Our target today is the ribosomal silencing factor RsfS from Clostridia, a protein that binds the large ribosomal subunit and keeps it from pairing with the small one. The chain we work with may be one domain of it.

Target sequence: MESNQNLAEEIGRLIDSKKGDDIVILDLRGISSVADYFVIASGNSDRQVVAIADHVEDELAKHGIYSKYKDGMKTGRWVVIDYHDILVHIFHKEERDYYNLERLWNDAKKIVLTVDSKGSIHYN

The binder is a nanobody, and we number both chains sequentially along the sequences shown.

Starting binder sequence: QVQLQESGGGLVQAGGSLRLSCAASGNTLGILATGWYRQAPGKEREFVASINFVGITDYADSVKGRFTISRDNAKNTVYLQMNSLKPEDTAVYYCAVGFGGLSRSEYGYRYWGQGTQVTVSS

Computed backbone of the complex, before any changes:
């Protein structure tokens, strides 16, 4: 089991613990040059999006894991947190629907890992 | 791996126009944004324009109204149309791709071209 897969899964659980919605983990290894994993989720307000992002960073920092870069916190509409091989995308729900990020891979083979409302991870 | 090739640079008189192209090859799946940056001698590299995967654009104030970024997905190519060029626009222009575009930070871009020279004479 890849250590980056474990980290992506933990990020999904951290988002779930802050009531993030529609949490999807995309396994893009061998598919994308940008990252090995996307972790994608929604918040119901710009404030919740920021809170989720802060929570992910705060908890991972306790374990010595630090983001390289973070963007979008001022607006809370689309926050990106760069953990090198893992990109975390936290959207306001309106922006999630507009960008429809995961549809970029609808026509390519990929492995989708999903986290349900209990934090359990399901493989497709 | 993504490879980027800029083209369309050159020498132009003030008030003239140039169109830069950024052709992407290799594994372009997952590119969320393309940006243009420029660097004049002795200066820091600065943001010019960006376009994201849904077509939202952003422009530096210094070029707004004169430059237009556009994308041709069939050709994996992003264009920068530069009109009403000024000597201050003289620089090496770089295209870059990544997840970028949310702020104007170059750190959102993972792959960079080698650059193309634009020189605007008075």
């Amino acid at each position: 089991m890849e250590s980056n897969q474990n980290l992506a899964e933990e990020i999904g659980r951290l988002i779930d613990s802050k009531k993030g919605d529609d949490i999807v983990i995309l396994d893009l290894r061998g598919i994308s040059s940008v990252a090995d994993y996307f972790v994608i989720a929604s918040g119901n307000s710009d404030r919740q999006v920021v809170a989720i992002a802060d929570h992910v960073e705060d908890e991972l920092a306790k374990h010595g894991i630090y983001s390289k870069y973070k963007d979008g916190m001022k607006t809370g509409r689309w926050v990106v947190i760069d953990y090198h091989d893992i990109l975390v995308h936290i959207f306001h729900k309106e922006e999630r629907d507009y960008y429809n990020l995961e549809r970029l891979w609808n026509d390519a083979k990929k492995i989708v890992l999903t986290v349900d409302s209990k934090g359990s991870i399901h493989y497709n | 791996q993504v490879q980027l090739q800029e083209s369309g640079g050159g020498l132009v008189q003030a008030g003239g126009s140039l169109r830069l192209s950024c052709a992407a090859s290799g594994n372009t799946l997952g590119i969320l944004a393309t940006g243009w940056y420029r660097q004049a001698p002795g200066k820091e590299r600065e943001f010019v324009a960006s376009i994201n995967f849904v077509g939202i654009t952003d422009y530096a104030d210094s070029v707004k109204g004169r430059f237009t970024i556009s994308r041709d997905n069939a050709k994996n190519t992003v264009y920068l149309q530069m009109n009403s060029l000024k000597p201050e626009d003289t620089a090496v222009y770089y295209c870059a791709v990544g997840f970028g575009g949310l702020s104007r930070s170059e750190y959102g871009y993972r792959y960079w071209g080698q650059g193309t020279q634009v020189t605007v004479s008075s």

Every structure and every binding effect you hear about here is computed; nothing has been measured.

Let's see how the starting design sits in its model. From CDR1, N27 hydrogen-bonds to the target's loop at I31 and S33, L29 packs against I31 and W105, and L32 rests on F38 and L101. From CDR2, F53 covers W78, Y99, L101 and L104, while V54 and I56 lean on Y98 and Y99. CDR3 reaches across the target's strands: F99 meets Y69, V80, D82 and L87, L102 lies on D71, W78 and V80, and S103 hydrogen-bonds to Y69 and D71. Near the end of that loop, R110 forms a salt bridge with D82, and Y111 holds S33.

We change this binder a few residues at a time. The parent sequence is always the best design so far.

## Mutant 1: positions 53, 99 and 110

Against the parent sequence, F to Y at position 53, F to L at position 99 and R to Y at position 110 are together predicted to leave the binder about unchanged, so the parent stays. In the parent, F53 packs on W78, Y99, L101 and L104. Y53 gives up W78 but hydrogen-bonds to the backbone of Y99. L99 keeps only L87 of the four residues F99 touches. Y110 loses the salt bridge with D82 yet still hydrogen-bonds to it. Perhaps the new polar contacts offset the lost ones.

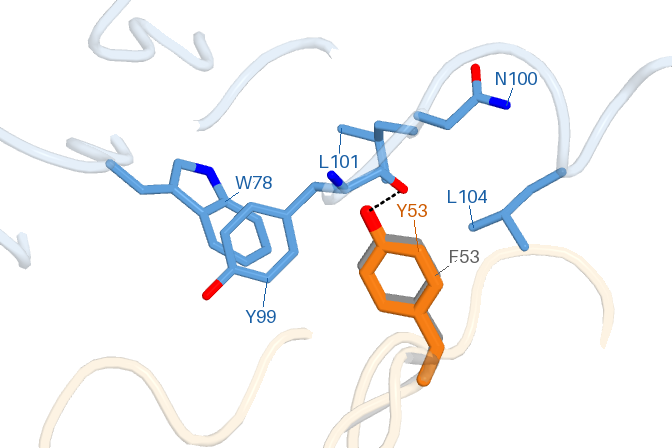
Close-up of F to Y at position 53, with the old side chain in gray, the new one in orange and target residues W78, Y99, N100, L101 and L104 in blue. Only one of the repeated predictions is pictured each time, with dashes for its possible hydrogen bonds; the text goes by what most predictions agree on, which may be fewer bonds.

## Mutant 2: positions 30 and 110

By the model's reckoning, the mutant with G to R at position 30 and R to F at position 110 is a far weaker binder than the parent sequence, which we keep. G30, in CDR1, only grazes S32, V34 and W105. R110 does much more, with hydrogen bonds to the backbone of V34 and H84 and the salt bridge to D82. The model finds no reliable placement for the mutant, so its new contacts can't be read. A likely factor is that phenylalanine has no charge to offer D82, though the arginine at 30 could matter just as much.

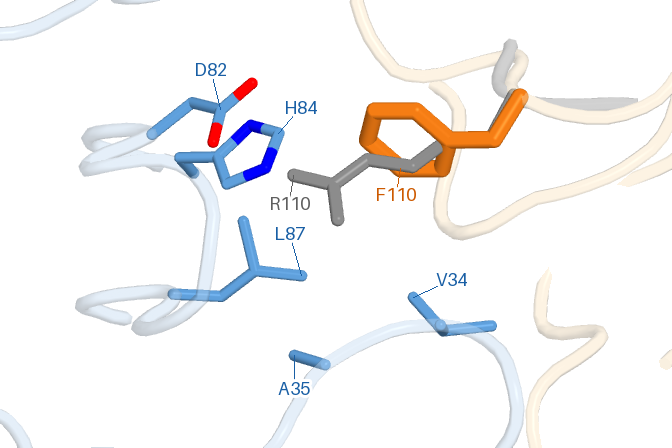
R to F at position 110, laid onto the earlier design's pose, with target residues V34, A35, D82, H84 and L87.

## Mutant 3: positions 103 and 105

S to G at position 103 with S to R at position 105 is predicted to be strongly unfavorable for binding, and the parent sequence stands. Both sit in mid-CDR3. S103 hydrogen-bonds to Y69 and D71 through its side chain, and its backbone bonds to D71 as well. S105 makes only slight contact with Y69. Glycine has no side chain to hydrogen-bond with, which may explain part of the loss. The pair can't be separated here, and the mutant's own pose is too uncertain to help.

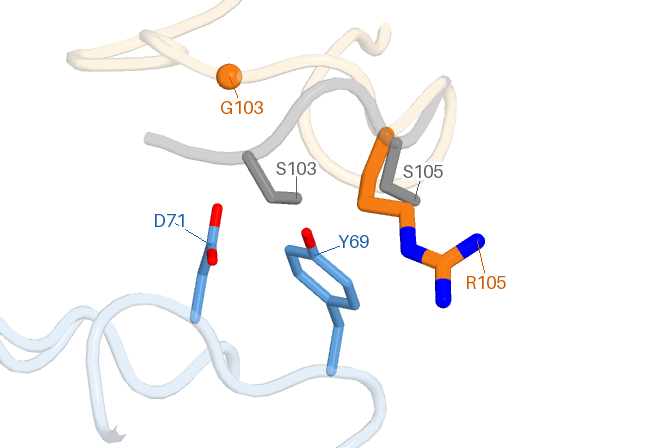
S to G at position 103 and S to R at position 105, laid onto the earlier design's pose, with target residues Y69 and D71.

## Mutant 4: positions 29, 53 and 103

If the binder undergoes L to A at position 29, F to L at position 53 and S to G at position 103, its complex with the target is predicted to form far less readily. We return to the parent. There, L29 packs on I31 and W105, F53 covers the patch from W78 to L104, and S103 bonds to Y69 and D71. All three replacements shrink the side chain, so lost contact is a reasonable suspicion. With no trustworthy pose, we can't say which one costs most.

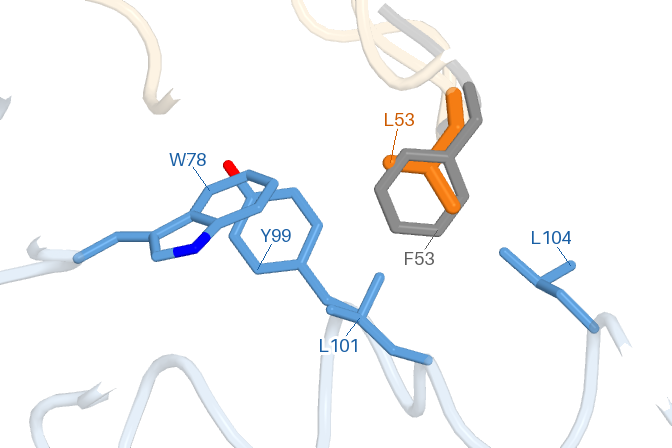
Close-up of F to L at position 53, with target residues W78, Y99, L101 and L104.

## Mutant 5: positions 53 and 105

Checked in silico, F to Y at position 53 with S to F at position 105 looks like a large binder downgrade, and the parent sequence is retained. We have met Y53 before, in a mutant predicted to hold level with the parent. That hints, without proving it, that F105 is the heavier burden here. S105 lies lightly against Y69, and phenylalanine is much bulkier than serine. The model can't place the new loop with confidence, so a clash remains a guess.

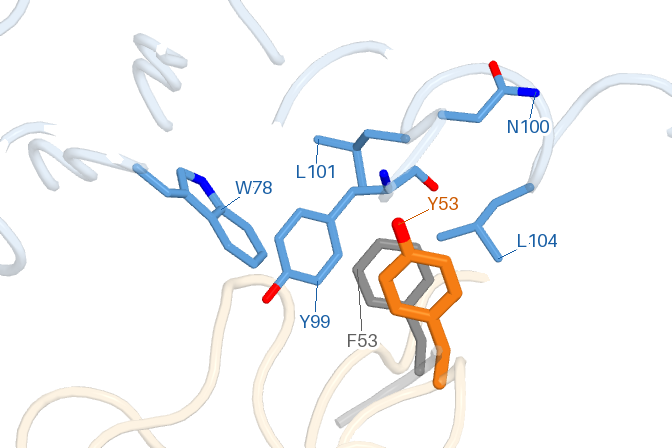
F to Y at position 53, laid onto the earlier design's pose, with target residues W78, Y99, N100, L101 and L104.

## Mutant 6: positions 32 and 53

It is through L to F at position 32 and F to H at position 53 that the binder is modified, and its predicted affinity for the target falls sharply. The parent carries on. L32 packs on F38 and L101, next to the patch that F53 covers. Histidine is more polar than phenylalanine, so it may suit this largely greasy surface less well. The larger ring at 32 is an equally open suspect, since the model commits to no pose for the pair.

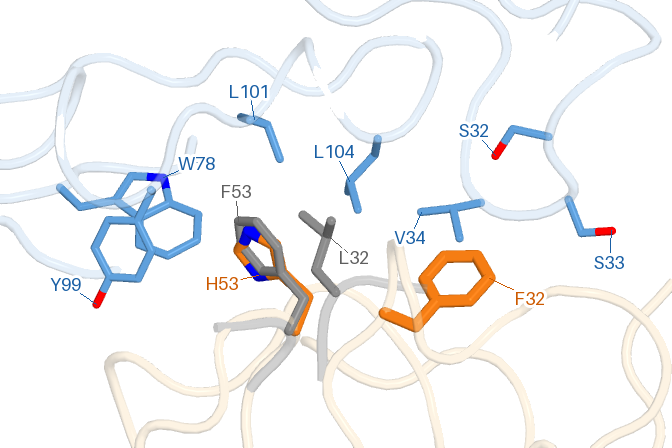
L to F at position 32 and F to H at position 53, laid onto the earlier design's pose, with target residues S32, S33, V34, W78, Y99, L101 and L104.

## Mutant 7: positions 27, 53 and 108

Against the parent sequence, N to L at position 27, F to I at position 53 and G to S at position 108 are predicted to leave a far poorer binder. The parent is unchanged. N27 uses its side chain to hydrogen-bond to the backbone of I31, and its own backbone bonds to S33. Leucine can't make that side-chain bond, which is one plausible cost. F53 loses its aromatic ring, and G108 was only brushing Y69. The modelled interface is too unsure to divide the blame.

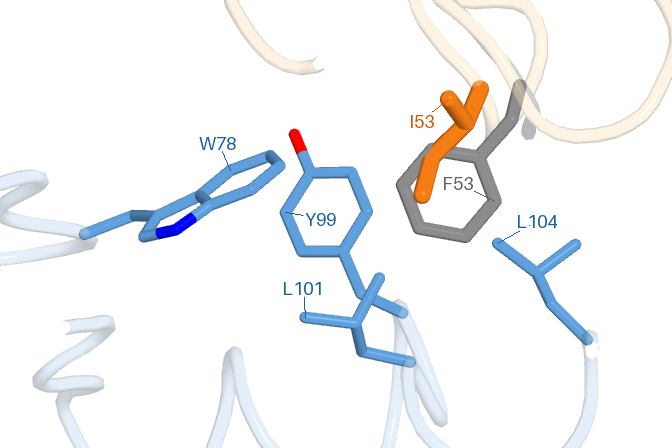
F to I at position 53, laid onto the earlier design's pose, with target residues W78, Y99, L101 and L104.

## Mutant 8: positions 29, 99 and 102

By the model's reckoning, the mutant with L to V at position 29, F to V at position 99 and L to Q at position 102 is a stronger binder than the parent sequence, and it becomes the new parent. V29 still packs on I31 and W105, adds S32, and keeps its backbone bond there. V99 retains only L87. Q102 gives up V80 but stays on D71 and W78, and its backbone now hydrogen-bonds to D71. L32 also gains W78. Glutamine's polarity may suit the neighborhood of D71, but the three replacements arrive together and share the credit.

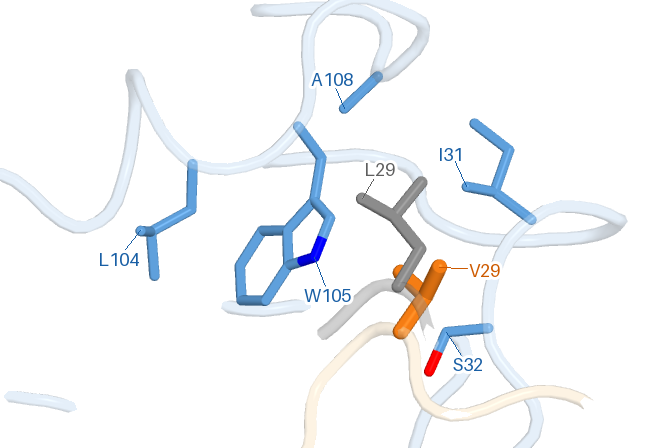
Close-up of L to V at position 29, with target residues I31, S32, L104, W105 and A108.

## Mutant 9: positions 32, 100 and 110

L to F at position 32, G to I at position 100 and R to T at position 110 are together predicted to be strongly unfavorable for binding, so the new parent stays. In it, L32 packs on W78, L101 and W105, and G100 passes close to Y69. R110 bonds to the backbone of V34 and H84 and pairs with D82, despite having the like-charged K68 nearby. Threonine is short and uncharged, so it can't replace that salt bridge. That probably hurts, but no dependable pose shows how much the other two contribute.

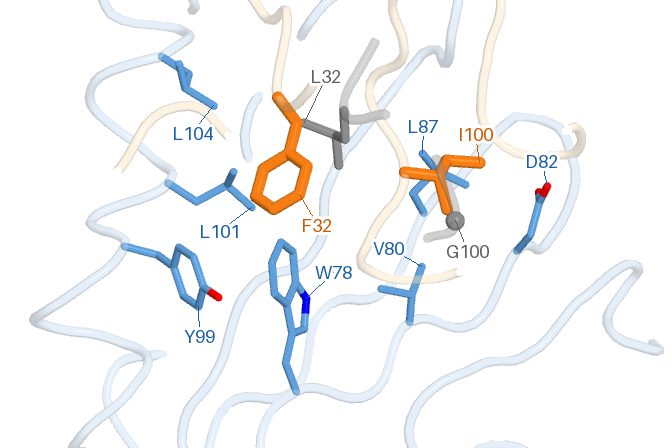
Close-up of L to F at position 32 and G to I at position 100, with target residues W78, V80, D82, L87, Y99, L101 and L104.

## Mutant 10: positions 54 and 102

If the binder undergoes V to S at position 54 and Q to Y at position 102, its complex with the target is predicted to form far less readily. We keep the parent sequence. V54 packs on the helix residues Y98 and Y99, and serine offers them a smaller, more polar surface. Q102 lies on D71 and W78, with its backbone bonded to D71. Tyrosine is bulkier and may not fit there, but the model gives no firm placement to test that.

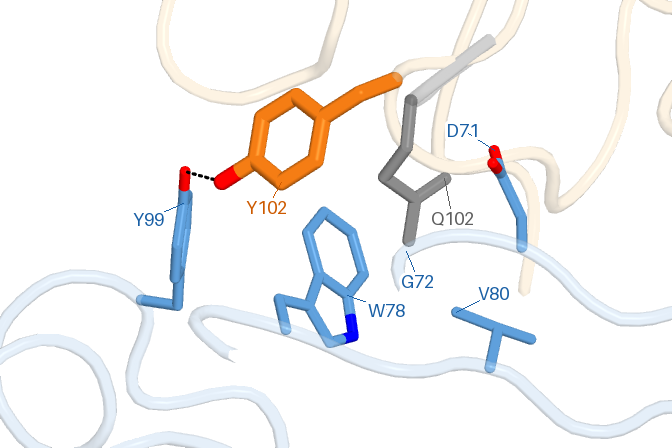
Close-up of Q to Y at position 102, with target residues D71, G72, W78, V80 and Y99.

## Mutant 11: positions 99 and 107

Checked in silico, V to A at position 99 with Y to I at position 107 looks like a large binder downgrade, and the parent holds its place. V99 packs on L87, and Y107 packs on Y69. Alanine has less surface to offer L87, and isoleucine brings no aromatic ring to Y69. Those losses look modest beside the size of the predicted drop, and without a settled pose the contacts don't fully explain it.

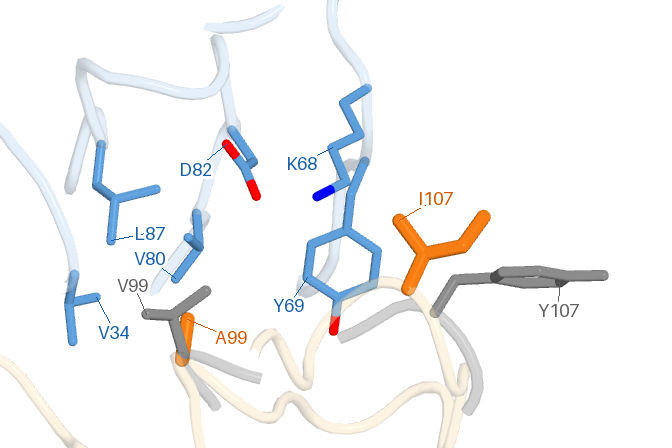
Close-up of V to A at position 99 and Y to I at position 107, with target residues V34, K68, Y69, V80, D82 and L87.

## Mutant 12: positions 29, 105 and 107

It is through V to N at position 29, S to R at position 105 and Y to R at position 107 that the binder is modified, and its predicted affinity for the target falls sharply. The parent remains. V29 packs on I31, S32 and W105, and asparagine is a polar substitute in that partly greasy pocket, so it may well contribute. S105 and Y107 both sit by Y69, and each becomes a positive charge. The pose is unresolved, leaving the three effects tangled.

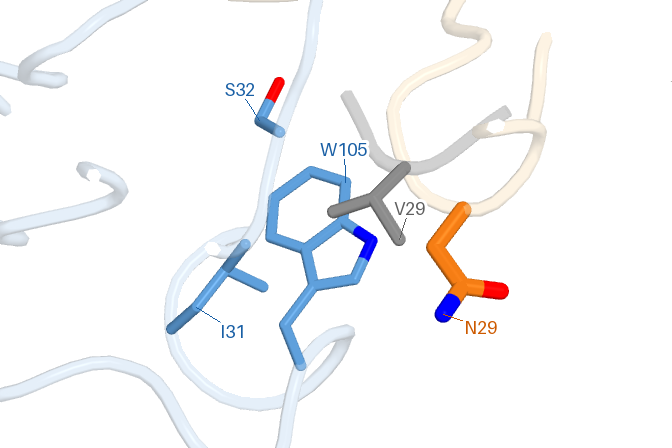
V to N at position 29, laid onto the earlier design's pose, with target residues I31, S32 and W105.

## Mutant 13: positions 33 and 54

Against the parent sequence, A to I at position 33 and V to R at position 54 are predicted to leave a better binder, and we carry both forward. Position 33 has no steady contact with the target before or after. R54 still packs on Y98 and Y99, as V54 does, and its side chain adds hydrogen bonds to their backbone. That probably helps, though I33 could act indirectly. Elsewhere, the binder's I31 now packs on V34, Q102 hydrogen-bonds to Y99, and S103 packs on D71.

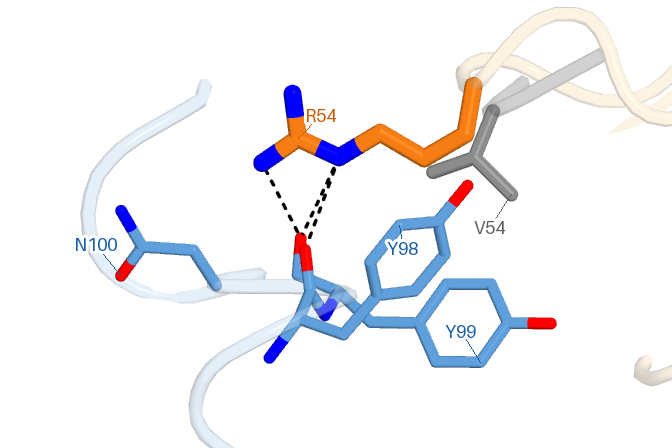
Close-up of V to R at position 54, with target residues Y98, Y99 and N100.

## Mutant 14: positions 100 and 103

By the model's reckoning, the mutant with G to Y at position 100 and S to G at position 103 is a far weaker binder than the parent sequence, which we keep. This time there are contacts to read. Y100 gains packing on Y69 and V80, where G100 has only a light touch. G103, however, loses the backbone bond to D71 and most of its contact there. Q102 loses its bonds to D71 and Y99, and R110 no longer packs on H84. The new aromatic contact seemingly doesn't repay those losses.

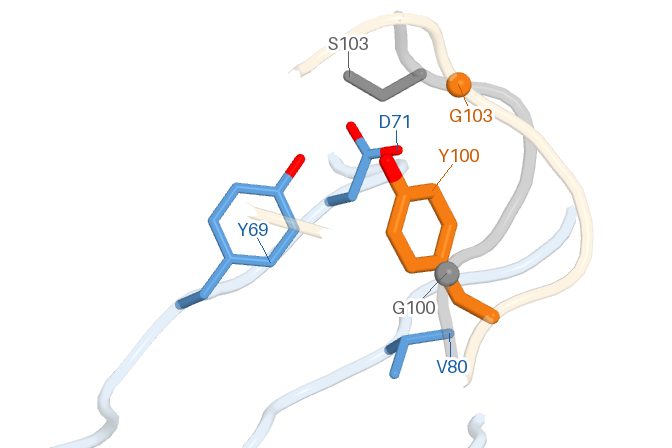
Close-up of G to Y at position 100 and S to G at position 103, with target residues Y69, D71 and V80.

## Mutant 15: positions 53 and 107

F to V at position 53 with Y to R at position 107 is predicted to be favorable for binding, and both replacements enter the parent sequence. V53 keeps Y99 and L104 but lets go of W78 and L101. R107 still packs on Y69 and adds a side-chain hydrogen bond to the backbone of K68. Nearby, N52 gains a bond to Y99 and G101 a backbone bond to D71, while L32 loses L101 and I56 loses Y99. The added hydrogen bonds may outweigh the lost packing.

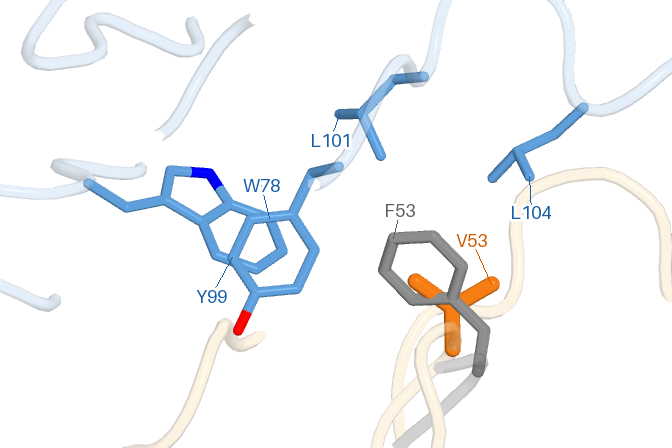
Close-up of F to V at position 53, with target residues W78, Y99, L101 and L104.

## The best design

This last mutant is the overall best, predicted to bind far better than the starting design, with a confidently modelled interface.

Final binder sequence: QVQLQESGGGLVQAGGSLRLSCAASGNTVGILITGWYRQAPGKEREFVASINVRGITDYADSVKGRFTISRDNAKNTVYLQMNSLKPEDTAVYYCAVGVGGQSRSERGYRYWGQGTQVTVSS

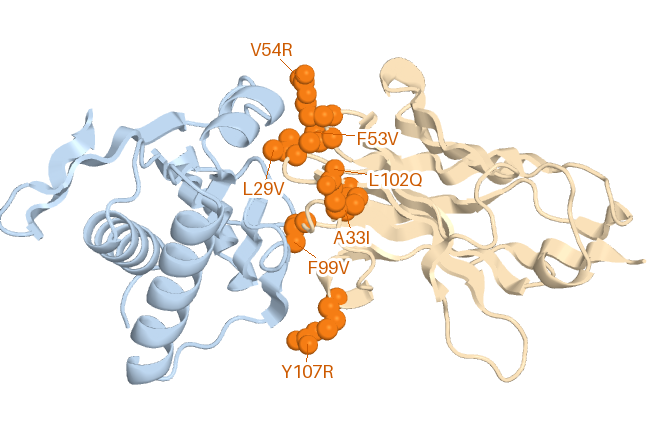
The whole final complex, with the target in pale blue, the binder in pale orange, and side chains that differ from the start as orange spheres.

## What this target wants

The predictions favor a binder that grips the strands around D71 and D82 with polar and charged groups, and covers the neighboring greasy patches with side chains of modest size.

In CDR3, keep S103 by Y69 and D71: every mutant with glycine there fares far worse, though always in company. Keep arginine at 110 for D82. Tyrosine appears in a mutant that holds level, while phenylalanine and threonine appear only in large losses. Glutamine suits 102 better than tyrosine seems to, and arginine works at 107 in the final design. Be wary of bulk at 100, and of arginine or phenylalanine at 105.

In CDR1, keep N27, a leucine at 32, and a valine at 29 facing I31 and W105. Alanine and asparagine at 29 occur only in losing mutants. In CDR2, arginine at 54 looks well matched to Y98 and Y99. Position 53 is less clear: valine is in the best design and tyrosine is tolerated once, but leucine, isoleucine and histidine have been tried only alongside other suspects.

Most of these lessons come from replacements made together, so treat them as good first guesses, to be tested one at a time.